Q: The target is the bacterial heat shock protein HspQ: MTDPTMRTAKFGLGAVVRHRIYPFRGIVFDVDPIFDNTEEWWLAIPEEVRPRKDQPFYHLLAENAESEYVAYVSEQNLVPDTSGEALRHAGIAEVFERDAAGTYRIRDRHPN

The starting minibinder is: MKLRLRISDFEVELVYEDDMSEEEIKKEAVDVARELYRIFLDKEKSGKVTDEDMNDFLVALQKLLQFVAEFLGGNRSYYSLII

A: All structures and effects here come from comparing computed predictions, not from measurements.

Q: What do the binder replacements E44M and I83V do to the strength of the complex?

A: They are predicted to strengthen it, and this design becomes the parent sequence for further replacements. In the binder's first helix, M44 rests against target Y22, where glutamate made a hydrogen bond. At the binder's tail, V83 leaves target V49 for H19, Y22 and F24 and gains a backbone hydrogen bond with Y72. Nonpolar contact with these rings may help, though neither replacement can be credited alone.

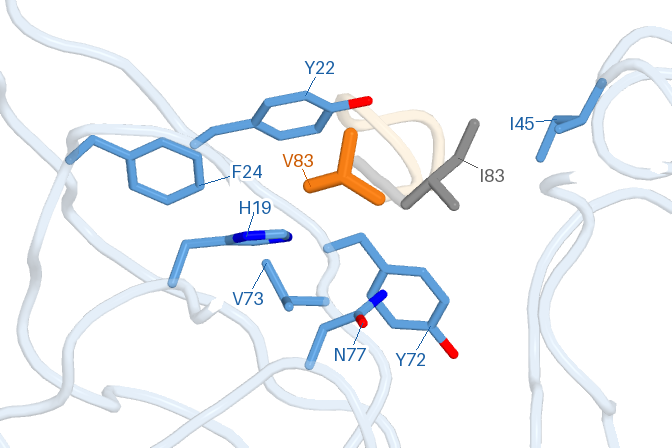
I83V near target H19, Y22, F24 and Y72, with the old side chain gray, the new one orange and target residues blue. These views use one predicted model apiece and draw its polar contacts as dashes; the text goes by what most predictions agree on, which may be fewer bonds.

Q: How do N55D, L64H and V68A rate as modifications to binding?

A: Most likely harmful, by the prediction, so the parent sequence stays. All three lie in the binder's second helix. D55 trades hydrogen bonds with target S67 and Y69 for one with N64, while H64 and A68 make no steady target contact. Losing nonpolar cover for target W41 may be part of the cost.

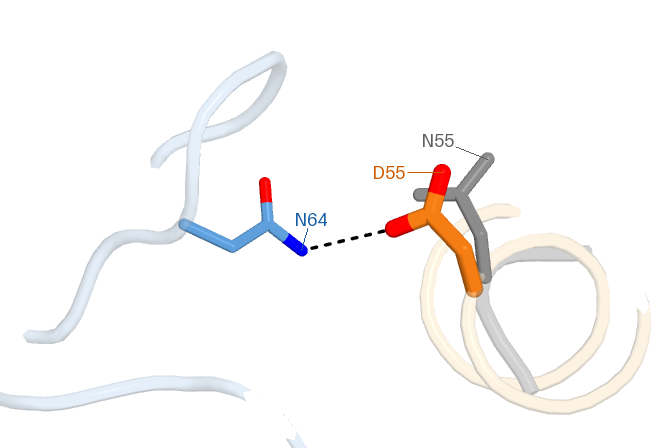
N55D beside target N64, with the old binder laid onto the new pose.

Q: Is binding diminished in the design with L41F and L81F?

A: Yes, predicted binding is diminished, and neither is kept. In the binder's first helix, F41 still meets target P46 and V49 but loses E48. In its tail, F81 reaches target Y22 and F24 but gives up a backbone hydrogen bond with Y72, which the new ring contacts may not repay.

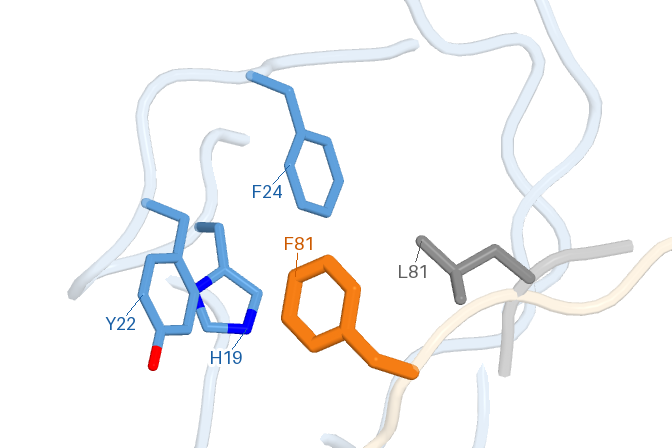
L81F near target H19, Y22 and F24, with the old binder laid onto the new pose.

Q: Should M54R with L58K be considered a downgrade from the parent sequence?

A: Yes, a large predicted downgrade, and both are dropped. In the parent sequence, M54 and L58 of the second helix lie against target Y22, P23 and Y69. The new design cannot be placed reliably, so its contacts are unknown. Putting two positive charges against this largely aromatic patch is a plausible problem.

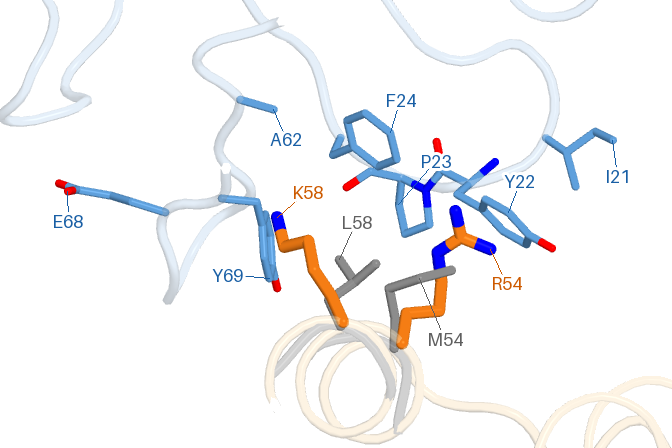
M54R and L58K laid onto the earlier design's pose, near target Y22, P23, F24 and Y69.

Q: What impact do Y37W and F40W have on binding strength?

A: Predicted binding strength increases, making this the new parent sequence. On the binder's first helix, W37 keeps the tyrosine's contacts with target A44, I45 and P46 and adds V49. Binder W40 still sits against target Y22 and now hydrogen-bonds to it. Tryptophan offers a broader ring and an NH donor, and either could contribute.

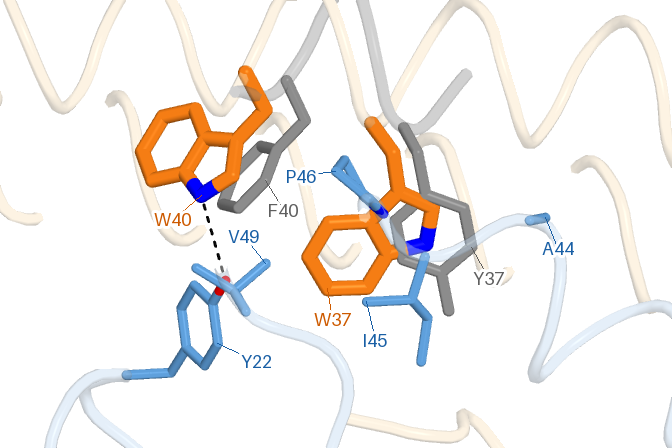
Y37W and F40W with target Y22, A44, I45, P46 and V49.

Q: What do M54K, V59N and V83I do to the strength of the complex?

A: They strengthen the modelled complex, and all three enter the parent sequence. Binder K54 keeps methionine's contacts with target Y22 and P23 and adds a hydrogen bond to the I21 backbone. Further along the second helix, N59 hydrogen-bonds to target S67 and Y69, which valine only grazed. The binder's restored I83 adds a backbone hydrogen bond to target H19. Together these bonds may outweigh the lost salt bridge between binder K45 and target E48.

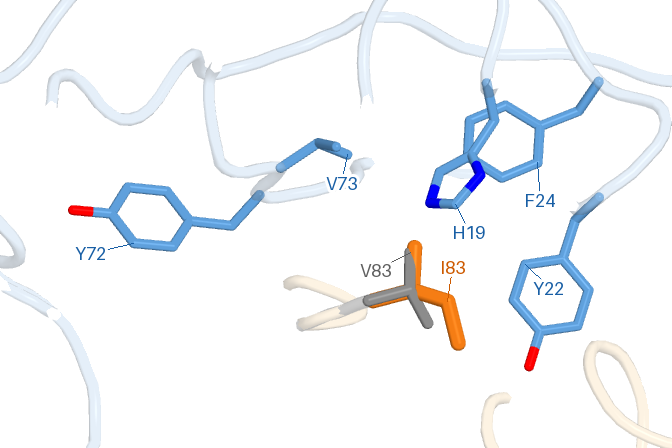
V83I among target H19, Y22, F24, Y72 and V73.

Q: How do A33R, L64K and L65I rate?

A: They are expected to be very harmful and are discarded. In the parent sequence, A33 of the first helix and L64 and L65 of the second all touch target W41. No dependable pose emerges for the new design, but two long, charged side chains probably suit this nonpolar spot poorly.

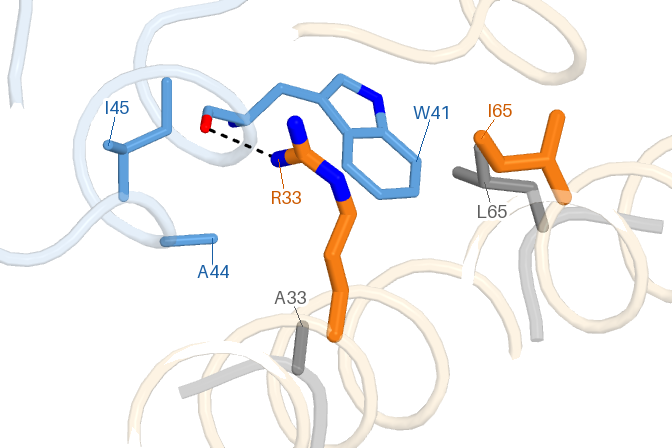
A33R and L65I near target W41, A44 and I45.

Q: Is binding diminished with D31E and L58M?

A: No, computed binding is about the same, and the parent sequence stands. Position 31 in the binder's first helix has no lasting target contact with either side chain. Binder M58 meets target Y22, F24 and Y69 as leucine does, suggesting that a flexible nonpolar substitute fits.

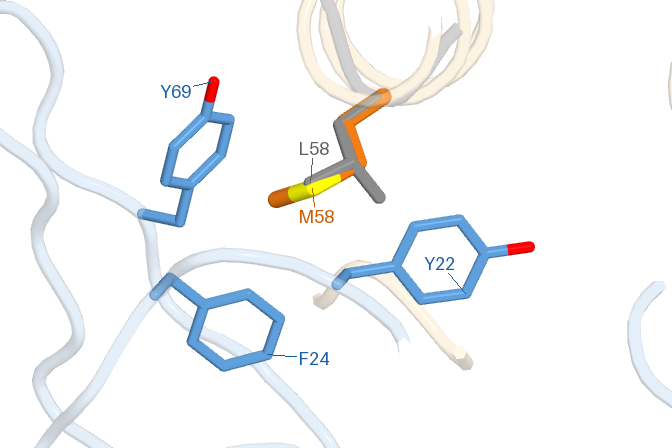
L58M against target Y22, F24 and Y69.

Q: Does L58F with L65F count as a downgrade?

A: Yes, a predicted downgrade, so both leucines stay. Binder F58 still touches target Y22, F24 and Y69, and binder F65 still touches target W41. However, binder N59 loses its hydrogen bonds to target S67 and Y69, and binder D51 leaves target P23. The bulkier rings may shift how the second helix sits.

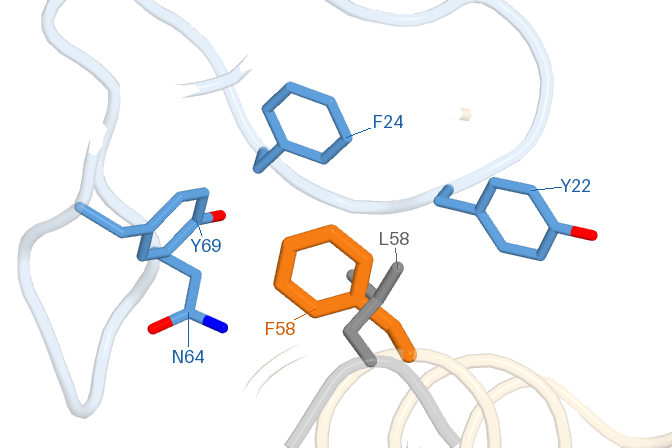
L58F with target Y22, F24, N64 and Y69.

Q: Identify the impact of L58M, L81P and I83V on binding strength.

A: Predicted strength is essentially unaffected, and the parent sequence is retained. Binder M58 keeps leucine's partners. Binder P81, lacking a backbone NH, loses the hydrogen bond with target V70, along with the Y69 contact, but keeps the bond with Y72. Binder V83 adds packing against target H19 and a backbone hydrogen bond to N77, so gains may offset losses.

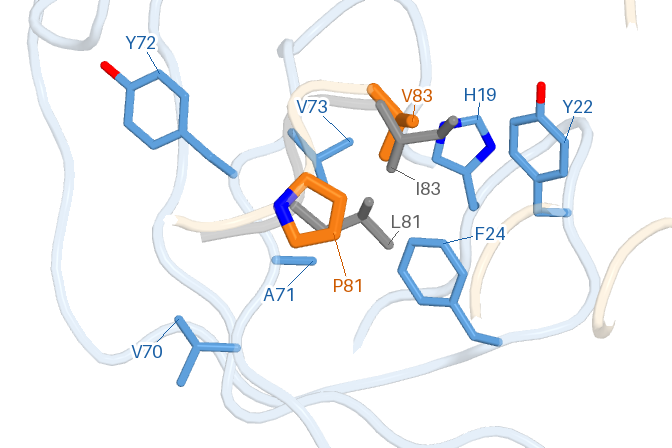
L81P and I83V near target H19, Y22, F24, V70 and Y72.

Q: What do L65W and Y78M do to the complex?

A: They weaken it in the prediction and are not adopted. Binder W65 contacts target W41, as leucine does. In the binder's tail loop, M78 loses tyrosine's faint contact with target T38 and W41. These small differences do not clearly explain the result.

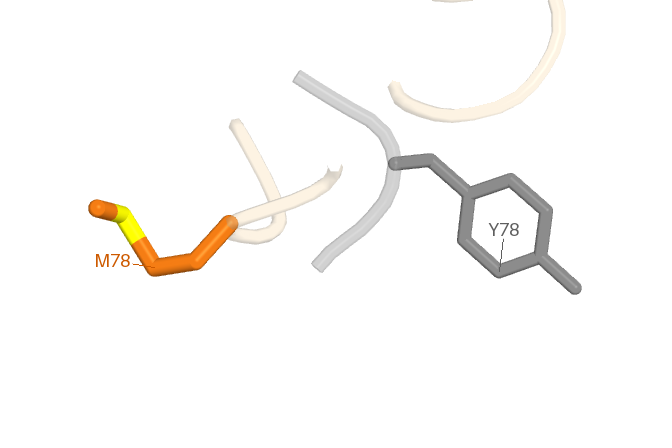
Y78M, with the old binder laid onto the new pose and no target residue close enough to draw.

Q: Rate S80W and I82M as modifications to binding.

A: Most likely neutral, as modelled, so the parent sequence holds. In the binder's tail, W80 lies against target F29, H59, V70 and Y72, whereas serine only skims the surface. Binder M82 keeps target F35, N37 and Y72 and adds W41, W42 and I45. Why this broader contact brings no gain is unclear.

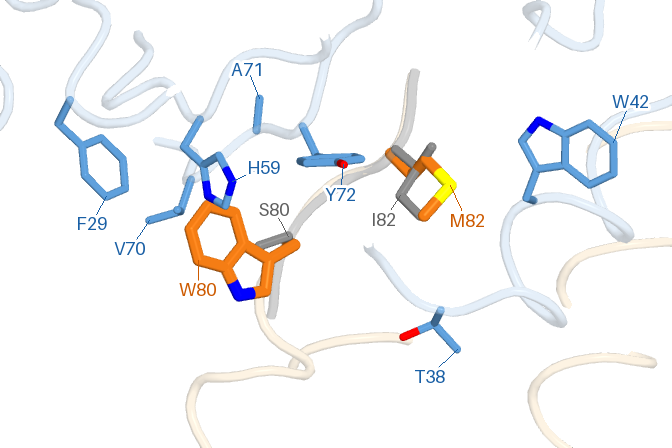
S80W and I82M near target F29, W42, H59, V70 and Y72.

Q: Is binding diminished with L58K, S77A and S80L?

A: Yes, predicted binding is greatly diminished, and none is kept. The design has no trustworthy pose. In the parent sequence, loop residues S77 and S80 make little or no target contact, while L58 sits among target Y22, F24 and Y69. Burying a lysine there is the likeliest cause, though L58K is never tested alone.

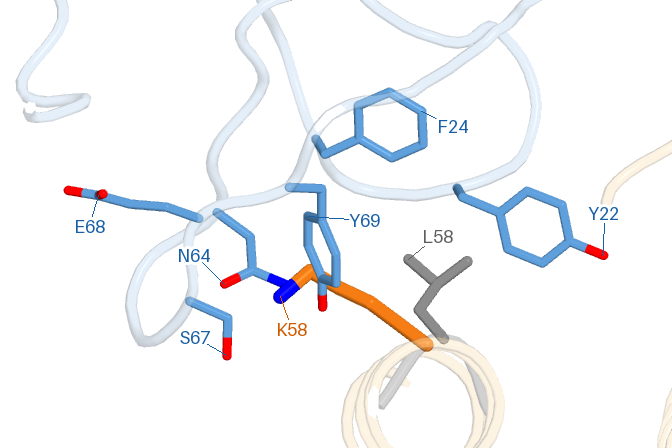
L58K laid onto the earlier design's pose, near target Y22, F24 and Y69.

Q: Is R34Y with W37F a downgrade from the parent sequence?

A: Yes, a large computed downgrade, and it is set aside. In the binder's first helix, Y34 settles on target A44 and P46, where arginine only brushed A44. Binder F37 keeps target I45 and P46 but loses A44 and V49. The smaller ring may cover this patch less well, although that hardly explains so large a drop.

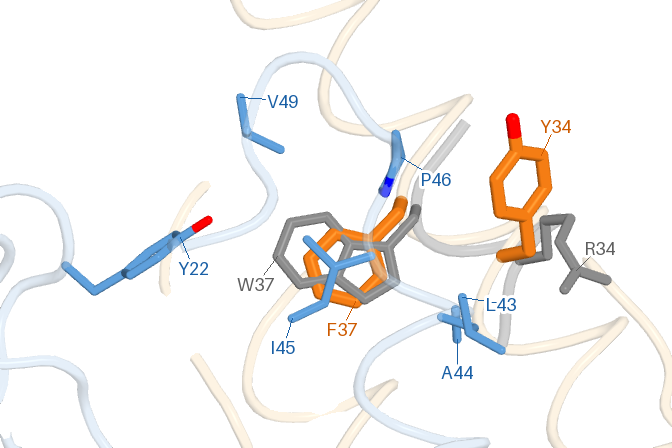
R34Y and W37F near target A44, I45, P46 and V49.

Q: How do D51L and L81Y affect binding strength?

A: Predicted strength decreases, leaving the parent sequence in place. In the binder's second helix, L51 touches target P23 as aspartate does. Binder Y81 keeps target Y69 and Y72 but loses the backbone hydrogen bond with V70, and binder N55 and N59 lose bonds to target N64 and S67. As with L81F, a ring here may disturb the tail's backbone pairing.

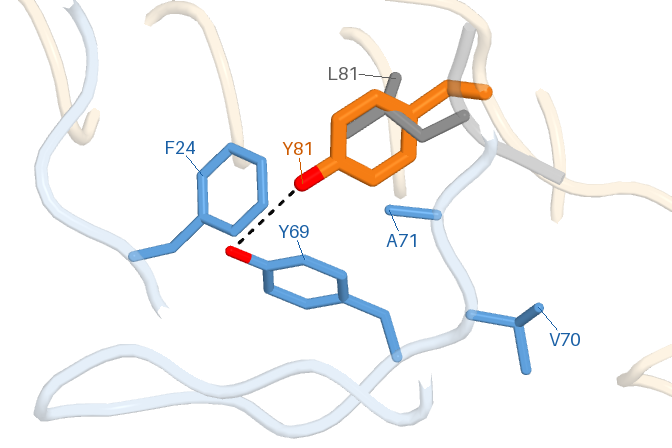
L81Y beside target F24, Y69, V70 and A71.

Q: What do L58E and L64H do to the strength of the complex?

A: They are expected to weaken it, and neither carries forward. Binder E58 stays against target Y22 and F24 and hydrogen-bonds to N64 and Y69, while binder N59 loses its bond to that Y69. Binder H64 again loses leucine's contact with target W41. A partly buried charge, a less covered tryptophan or both could be responsible.

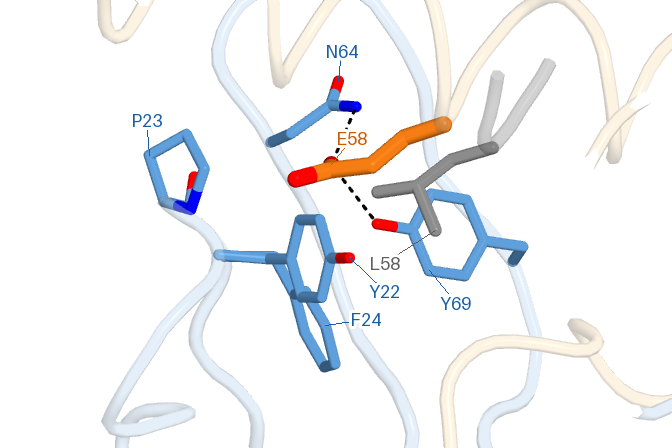
L58E with target Y22, F24, N64 and Y69.

Q: Is binding diminished with L58F and I83V?

A: Yes, sharply so in the prediction, and the parent sequence remains. Binder F58 keeps leucine's partners. Binder V83 adds packing with target H19 and V73 and moves a backbone hydrogen bond from H19 to N77. Meanwhile, binder K54 loses target I21 and Y22, and binder D51 loses target P23. Since I83V also appears in improved and neutral designs, suspicion falls on L58F or the combination.

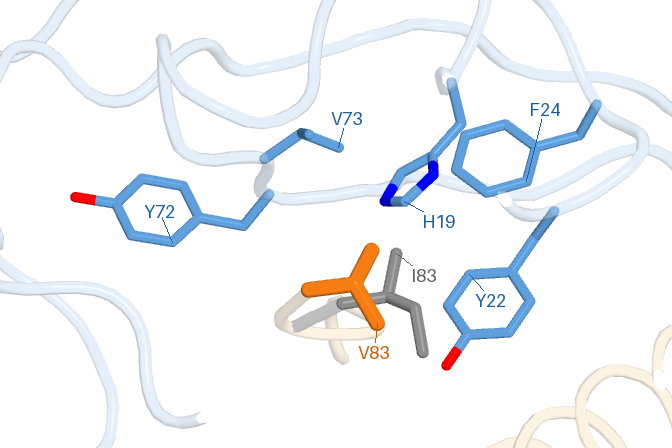
I83V among target H19, Y22, F24, Y72 and V73.

Q: Which design is best overall?

A: The one carrying Y37W, F40W, E44M, M54K and V59N, with I83 restored. It is predicted to bind far better than the start, with a confidently modelled interface.

Its sequence is: MKLRLRISDFEVELVYEDDMSEEEIKKEAVDVARELWRIWLDKMKSGKVTDEDKNDFLNALQKLLQFVAEFLGGNRSYYSLII

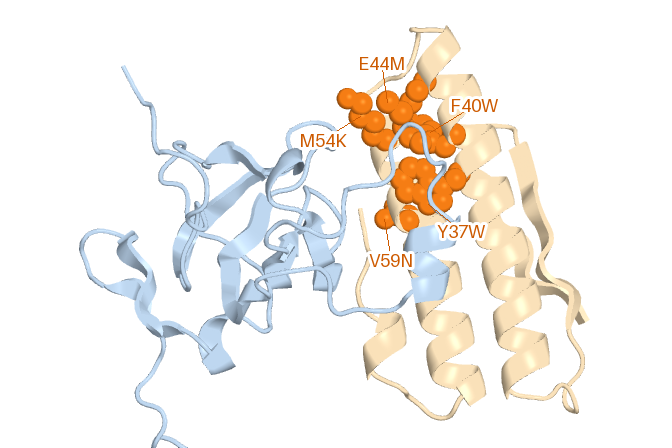
The whole final complex, with the target pale blue, the binder pale orange and side chains that differ from the start as orange spheres.

Q: What does this target want from a binder?

A: The predictions favor large aromatic side chains on the binder's first helix: W37 over target A44, I45, P46 and V49, and W40 against target Y22. They favor nonpolar residues around target W41, supplied by binder A33, L64, L65 and V68. At binder position 58, leucine or methionine suits target Y22, F24 and Y69.

Around that core they favor hydrogen-bonding side chains: binder K54 to the target's I21 backbone, binder N55 to target N64, and binder N59 to target S67 and Y69. The binder's aliphatic tail, L81, I82 and I83, completes the interface, with backbone hydrogen bonds to target V70 and Y72.

The predictions disfavor designs with a charge or phenylalanine at binder position 58, polar or charged residues facing target W41, rings at binder 65 or 81, or W37F paired with R34Y. Because every design combines replacements, these preferences are inferences about each position.